# A minibinder against a Bathyarchaeota aspartyl protease

The binder covers a patch of strands and two loops on an aspartyl protease from a Candidatus Bathyarchaeota archaeon. All structures and binding outcomes here are computed predictions, not laboratory measurements.

Target sequence: MEFGKSLNSIRYRYKEDGILPDGSRLADIPIMKLMLVRRDIGKAIVGEAIADTGFDESLYANIQLVEFLEGLRSIRTATLRALGHEVACEVFKAQCHLVDDNLRPVLNLQEVEVYVPINVEDLLEDVIVGRSILNQLKLQLNGEFLQVL

Starting binder, 92 residues: MTLKEMLEEAKKLSKEELKEEVIKFADVFNEEVKKGNLSSEESEELIDTLAEIIIEKLGKEEAEEFLIELKKGGGEERANFIAVLLAIVMNQ

Predicted starting complex, target first:
Amino acid sequence: MEFGKSLNSIRYRYKEDGILPDGSRLADIPIMKLMLVRRDIGKAIVGEAIADTGFDESLYANIQLVEFLEGLRSIRTATLRALGHEVACEVFKAQCHLVDDNLRPVLNLQEVEVYVPINVEDLLEDVIVGRSILNQLKLQLNGEFLQVL
Amino acid sequence: MTLKEMLEEAKKLSKEELKEEVIKFADVFNEEVKKGNLSSEESEELIDTLAEIIIEKLGKEEAEEFLIELKKGGGEERANFIAVLLAIVMNQ
């Protein structure tokens, strides 16, 4: 292990997406675990994010992340295009890390942009991590685990 | 004792004494934030300065180990603060 192996190697088990009414099983979803940090209040939030190469930005917030960002000033507005519609967003910056199962930071992603939809109907249940972050990483997806090399 | 005074004391402490001081700092910091007594800029400066002190005394790798162990011993609010401190140390 210590000779030539990286302890930055971490893996996340895919999450189950469910079963359709006809009994067919949806493919499992690759995820990673992130920590976002607010130094100004001494707080961090930890959660799963769906790894989505179809999302061209960094992070897309769910409601828990929106609540965590309350009080921060956005750095700009932006419009995302997804699945034939446009989503107006406020963009924030936050320090981000990958974490292991013990919530220990294991990889520093530095400051990342967080896209928060202005309209509540555009919120998702899950946080999405996109190409602006994924392209900085060496990833192996094998259908069971997402591994960061 | 004020958070600034705690930072000055932390500079003088041994590693063992530093454990207790970081815990006290976390408790006071969290209370001051709840009361609205700190601006965002003050809060960031204070927590960043504490991280700098820990790194200066221990070095980066030992500071990370110190905070990992310290995180295990506290309640949820303390553990969250220590996790933030660990993240800041790792960012250095």

One target loop carries Arg39, Asp40 and Ile41, leading into a strand with Gly42, Lys43 and Ala44. The other carries Arg104 and Pro105, near the strand residues His97 and Val106 to Asn108. Each design mutates the parent, the best binder so far.

## Arginine in place of Glu44

The binder's Glu44, in helix 3, forms a salt bridge with target Arg39 and lies against both it and the like-charged Asp40. Introducing arginine decreases predicted affinity. The new side chain still touches Arg39, but probably repels it where glutamate attracted it. Glu44 stays.

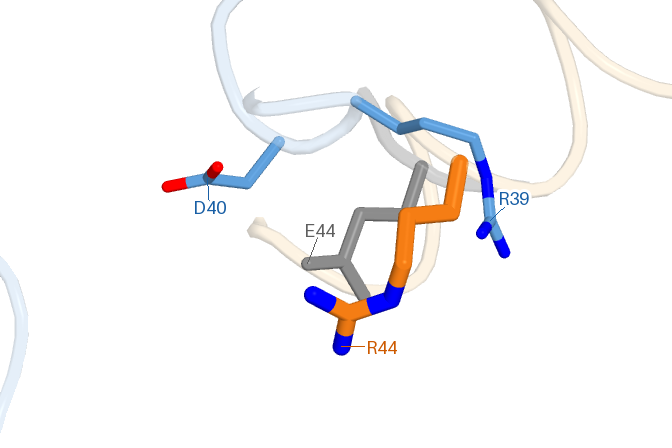
Arginine in place of Glu44 beside target Arg39 and Asp40, with the old side chain gray, the new one orange and target residues blue. Throughout, dashed lines are the polar contacts of just the one model drawn; the description keeps to bonds found in a majority of the models.

## Lysine in place of Val33

The binder's Val33, in helix 2, rests on target Ile41. With lysine, predicted association is about on par with the parent. Lysine keeps that contact and hydrogen-bonds to the backbone of target Asp40, a gain perhaps offset by the cost of restraining a flexible side chain. Val33 stays.

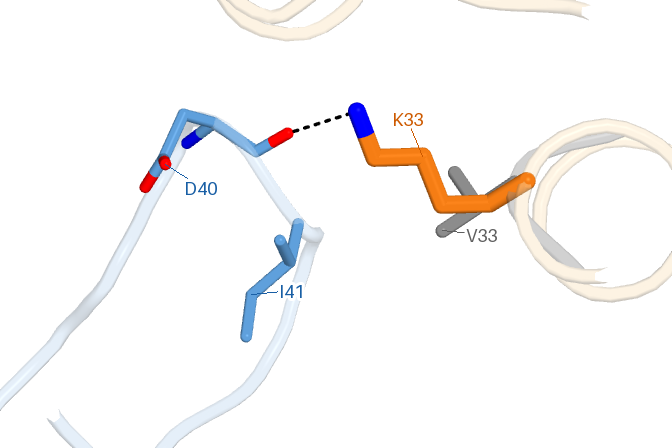
Lysine in place of Val33, with target Asp40 and Ile41.

## Aspartate in place of Phe29

The binder's Phe29, in helix 2, grazes target Arg39, Ile41 and Gly42. Aspartate greatly weakens predicted binding and is dropped. No reliable bound arrangement emerges. The ring may support the binder's own packing, a role that suits a small charged group poorly.

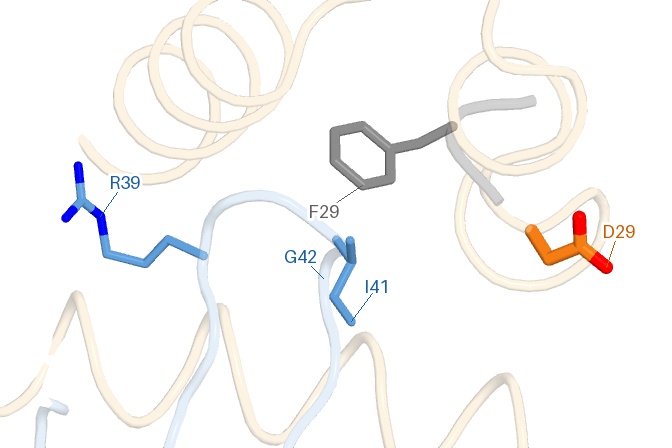
Aspartate in place of Phe29, overlaid on the parent's pose beside target Arg39, Ile41 and Gly42.

## Valine in place of Ser40 and serine in place of Ile68

The binder's Ser40, in helix 3, brushes target Asp40, while Ile68, in helix 4, leans on target Arg104. The prediction flags a possible affinity loss, and the parent stands. Val40 packs against Asp40 and Ser68 hydrogen-bonds to Arg104, but binder Leu86 leaves target Pro105. Lost nonpolar packing may outweigh the new bond, though either mutation could be responsible.

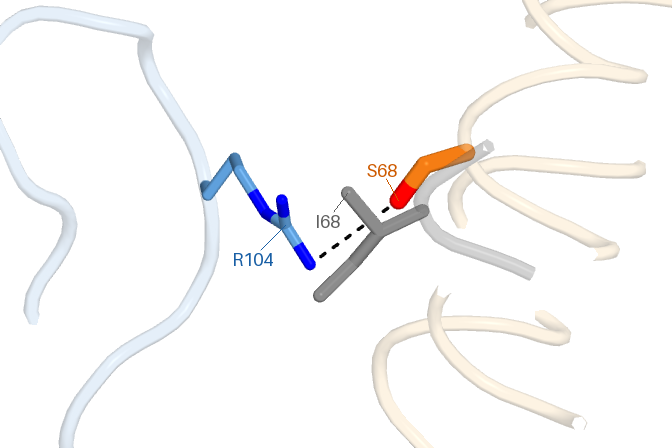
Serine in place of Ile68, with target Arg104.

## Alanine in place of Lys71 and serine in place of Asn91

The binder's Lys71, in helix 4, has no lasting target contact, and Asn91, in helix 5, hydrogen-bonds to target Gln95 and Asn108. Modelled binding improves, making this design the parent. Ala71 remains off the interface, Ser91 keeps only the Asn108 bond, and binder Asn80 gains packing on target Ala44. The contacts do not clearly explain the gain, and neither mutation can claim it alone.

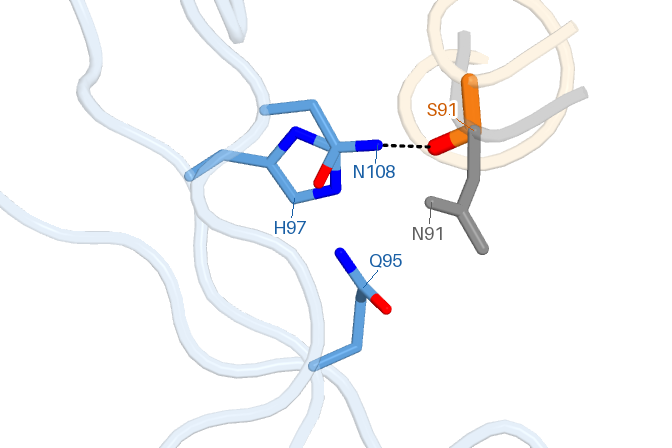
Serine in place of Asn91, with target Gln95, His97 and Asn108.

## Histidine in place of Val84 and glutamine in place of Ser91

In helix 5, the binder's Val84 nestles against target Val37, Gly42, Lys43 and Ala44, while Ser91 bonds to target Asn108. Introducing the pair sharply lowers predicted affinity, so neither is kept. The complex cannot be modelled with confidence. A polar ring may not fit valine's snug site, but glutamine could also contribute.

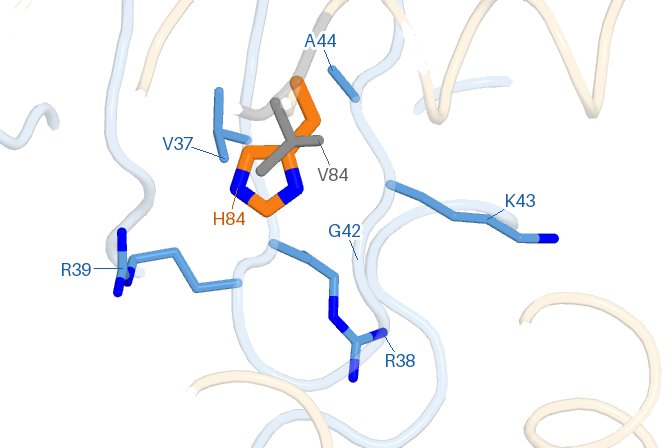
Histidine in place of Val84, with target Val37, Arg38, Arg39, Gly42, Lys43 and Ala44.

## Leucine in place of Phe81

The binder's Phe81, in helix 5, only skims target Gly42. With leucine, predicted association is strongly disfavored relative to the parent. Leucine packs on Gly42, yet binder Asn80 and Val84 both lose their packing on target Ala44. The ring may help seat this helix along the strand, and it stays.

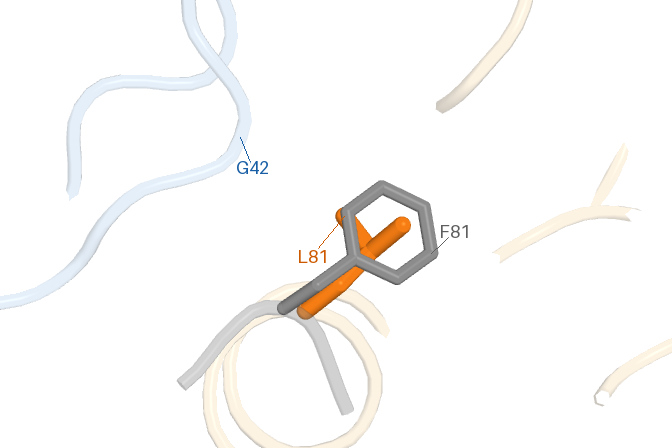
Leucine in place of Phe81, with target Gly42.

## Histidine in place of Asn30

The binder's Asn30, in helix 2, makes glancing contact with target Lys43. Histidine strengthens predicted binding and is carried forward. It hydrogen-bonds to the backbone of target Gly42, and binder Phe81 now packs on that glycine too. Having no side chain, glycine leaves its backbone accessible, which probably suits a ring that can hydrogen-bond.

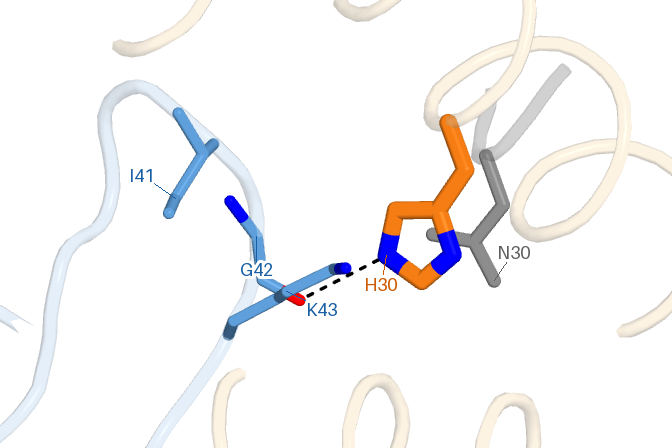
Histidine in place of Asn30, with target Ile41, Gly42 and Lys43.

## Phenylalanine in place of Met90

The binder's Met90, in helix 5, lies on target Pro105 and Val106. Phenylalanine registers as a possible affinity gain in the prediction, and this design becomes the parent. The ring keeps those contacts and extends to target His97, Leu107 and Asn108. Binder Ser91 gains a hydrogen bond to His97 as Ala87 eases away from it. A broad, rigid side chain likely covers this patch better than methionine.

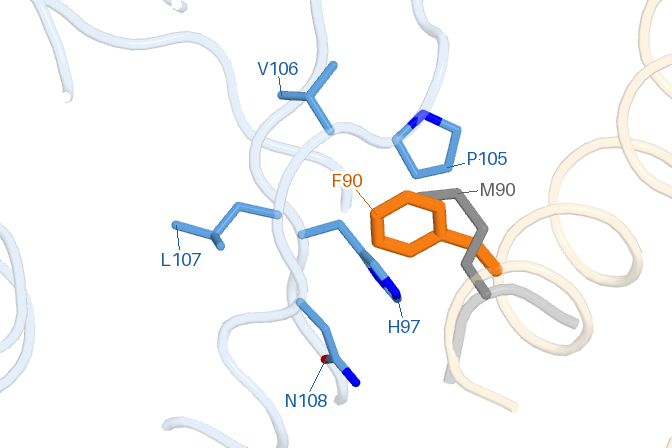
Phenylalanine in place of Met90, with target His97, Pro105, Val106, Leu107 and Asn108.

## Arginine in place of Glu44 and leucine in place of Phe81

The binder's Glu44 pairs with target Arg39, and Phe81 sits on target Gly42. Modelled binding deteriorates steeply, and the parent stands. Arg44 again puts like charges together. Leu81 makes a backbone hydrogen bond with Gly42, but binder His30 loses its own bond there, and packing on target Ala44 recedes. Each mutation is unfavorable alone, so both probably contribute.

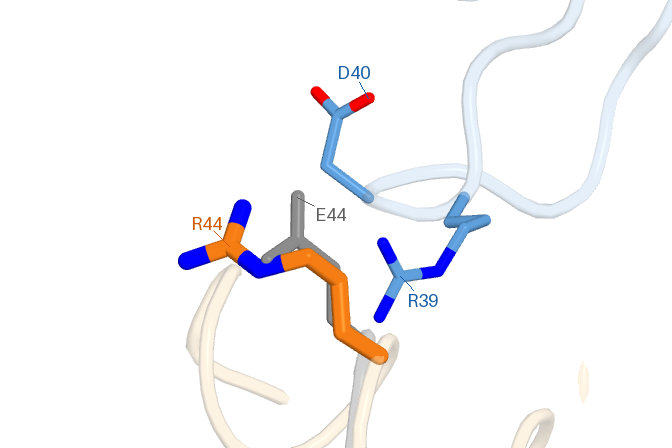
Arginine in place of Glu44, with target Arg39 and Asp40.

## Aspartate in place of Leu86 and of Phe90

In helix 5, the binder's Leu86 touches target Pro105, and Phe90 spans target His97 and Pro105 to Asn108. Introducing both aspartates greatly reduces predicted affinity, and they are dropped. Asp86 forms a salt bridge with target Arg104 and Asp90 hydrogen-bonds to His97, but position 90 no longer reaches Leu107 or Asn108. The new polar bonds probably cannot repay the cost of stripping water from two charges on a largely nonpolar patch.

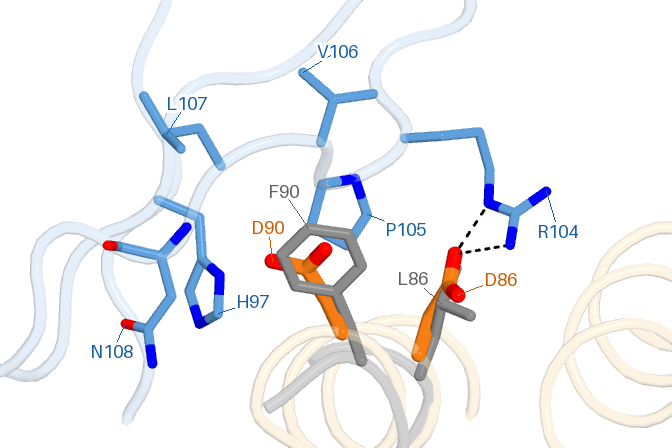
Aspartate in place of Leu86 and Phe90, with target His97, Arg104, Pro105, Val106, Leu107 and Asn108.

## Lysine in place of Ala83

The binder's Ala83, in helix 5, lightly touches target Met35 and Ala44. With lysine, predicted association is less favorable than the parent's. Lysine packs on Met35, but binder His30 and Asn80 lose their hydrogen bonds to the target backbone. The longer side chain may nudge the binder off the strand. Ala83 stays.

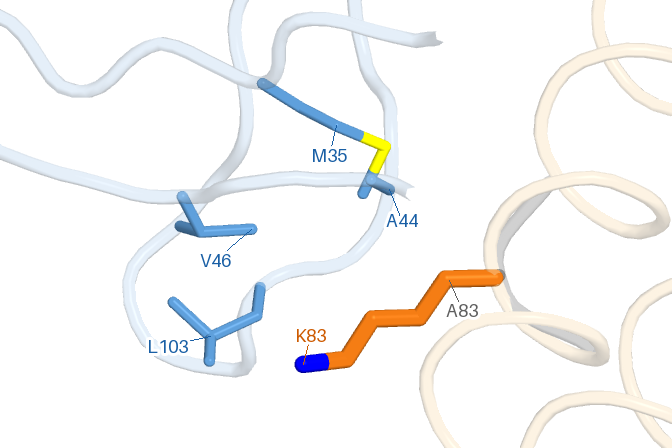
Lysine in place of Ala83, with target Met35, Ala44, Val46 and Leu103.

## Methionine in place of Phe29 and glycine in place of Ala83

The binder's Phe29 now packs on target Ile41 and Gly42, while Ala83 grazes target Met35 and Ala44. These mutations weaken predicted binding and are not kept. Met29 finds no stable target contact, Gly83 still only grazes, and binder His30 loses its bond to Gly42. Losing the ring could be the cause, as could glycine's tendency to loosen a helix.

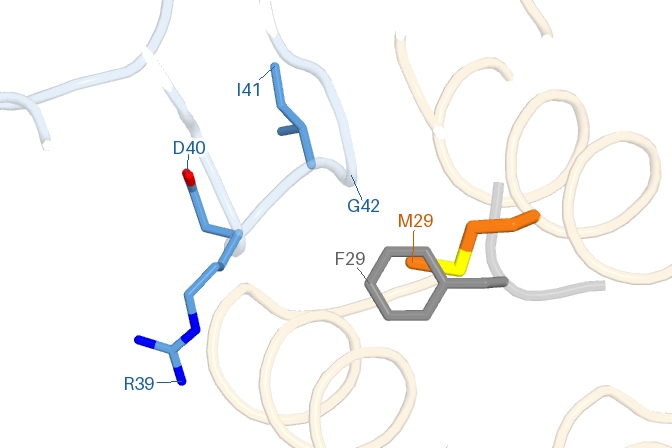
Methionine in place of Phe29, with target Arg39, Asp40, Ile41 and Gly42.

## Valine in place of Ala87

The binder's Ala87, in helix 5, just reaches target Met35, Val37, His97 and Pro105. Valine raises a flag for a possible loss of predicted affinity, so alanine stays. It packs on Val37 and His97, but binder Asn80 loses its hold on target Lys43 and Ala44. The branched side chain may lever the helix away from that strand.

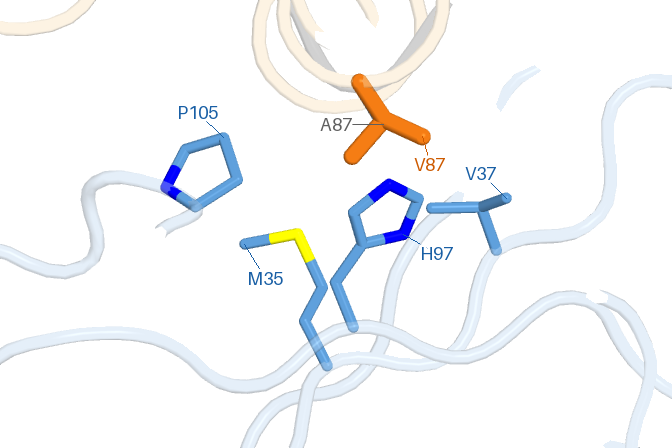
Valine in place of Ala87, with target Met35, Val37, His97 and Pro105.

## Threonine in place of Glu44 and leucine in place of Phe81

The binder's Glu44 makes its salt bridge to target Arg39, and Phe81 rests on target Gly42. Modelled binding falls below the parent's, and the pair is dropped. Thr44 touches Arg39 without a salt bridge, while Leu81 hardly reaches Gly42. The His30 bond and packing on target Ala44 are again lost. Leucine alone is unfavorable, so threonine's share is uncertain.

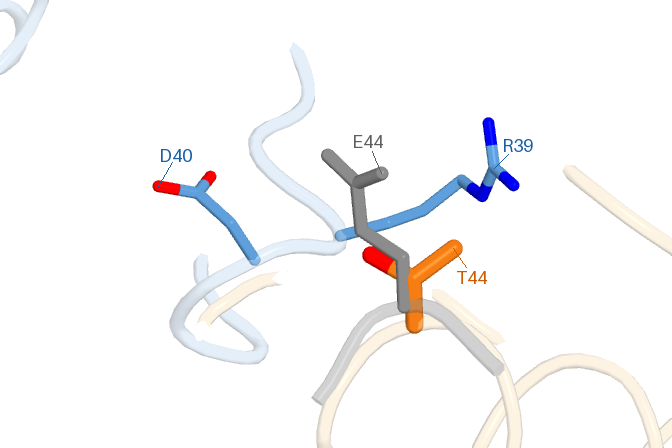
Threonine in place of Glu44, with target Arg39 and Asp40.

## The resulting binder

The best design carries His30, Ala71, Phe90 and Ser91. Its predicted binding is far better than the starting binder's, and its interface is modelled with confidence.

Final sequence: MTLKEMLEEAKKLSKEELKEEVIKFADVFHEEVKKGNLSSEESEELIDTLAEIIIEKLGKEEAEEFLIELAKGGGEERANFIAVLLAIVFSQ

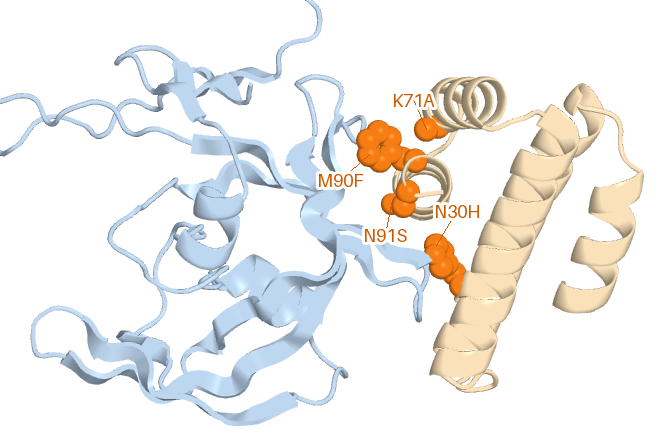
The final complex, with the target pale blue, the binder pale orange and side chains that differ from the start as orange spheres.

## What this target wants

Around target Arg39, the predictions favor negative charge, supplied by binder Glu44 and Asp48, with Ile47 and Ile88 packing alongside. Near target Ile41 and Gly42 they favor rings at binder positions 29 and 81, while position 33 accepts valine or lysine. Hydrogen bonds from binder His30, Ser43 and Asn80 anchor the target backbone, with compact Val84 between the strands.

On the patch around target Pro105, the predictions favor aromatic Phe90, supported by nonpolar Leu86 and Ile68, with small, polar Ser91 bonding to target His97 and Asn108. They disfavor positive charge at binder position 44, aspartate at 29 or at 86 and 90 together, leucine at 81, and added bulk at 83 or 87. A new contact seems not to pay when it loosens the binder's hold on target Gly42 to Ala44.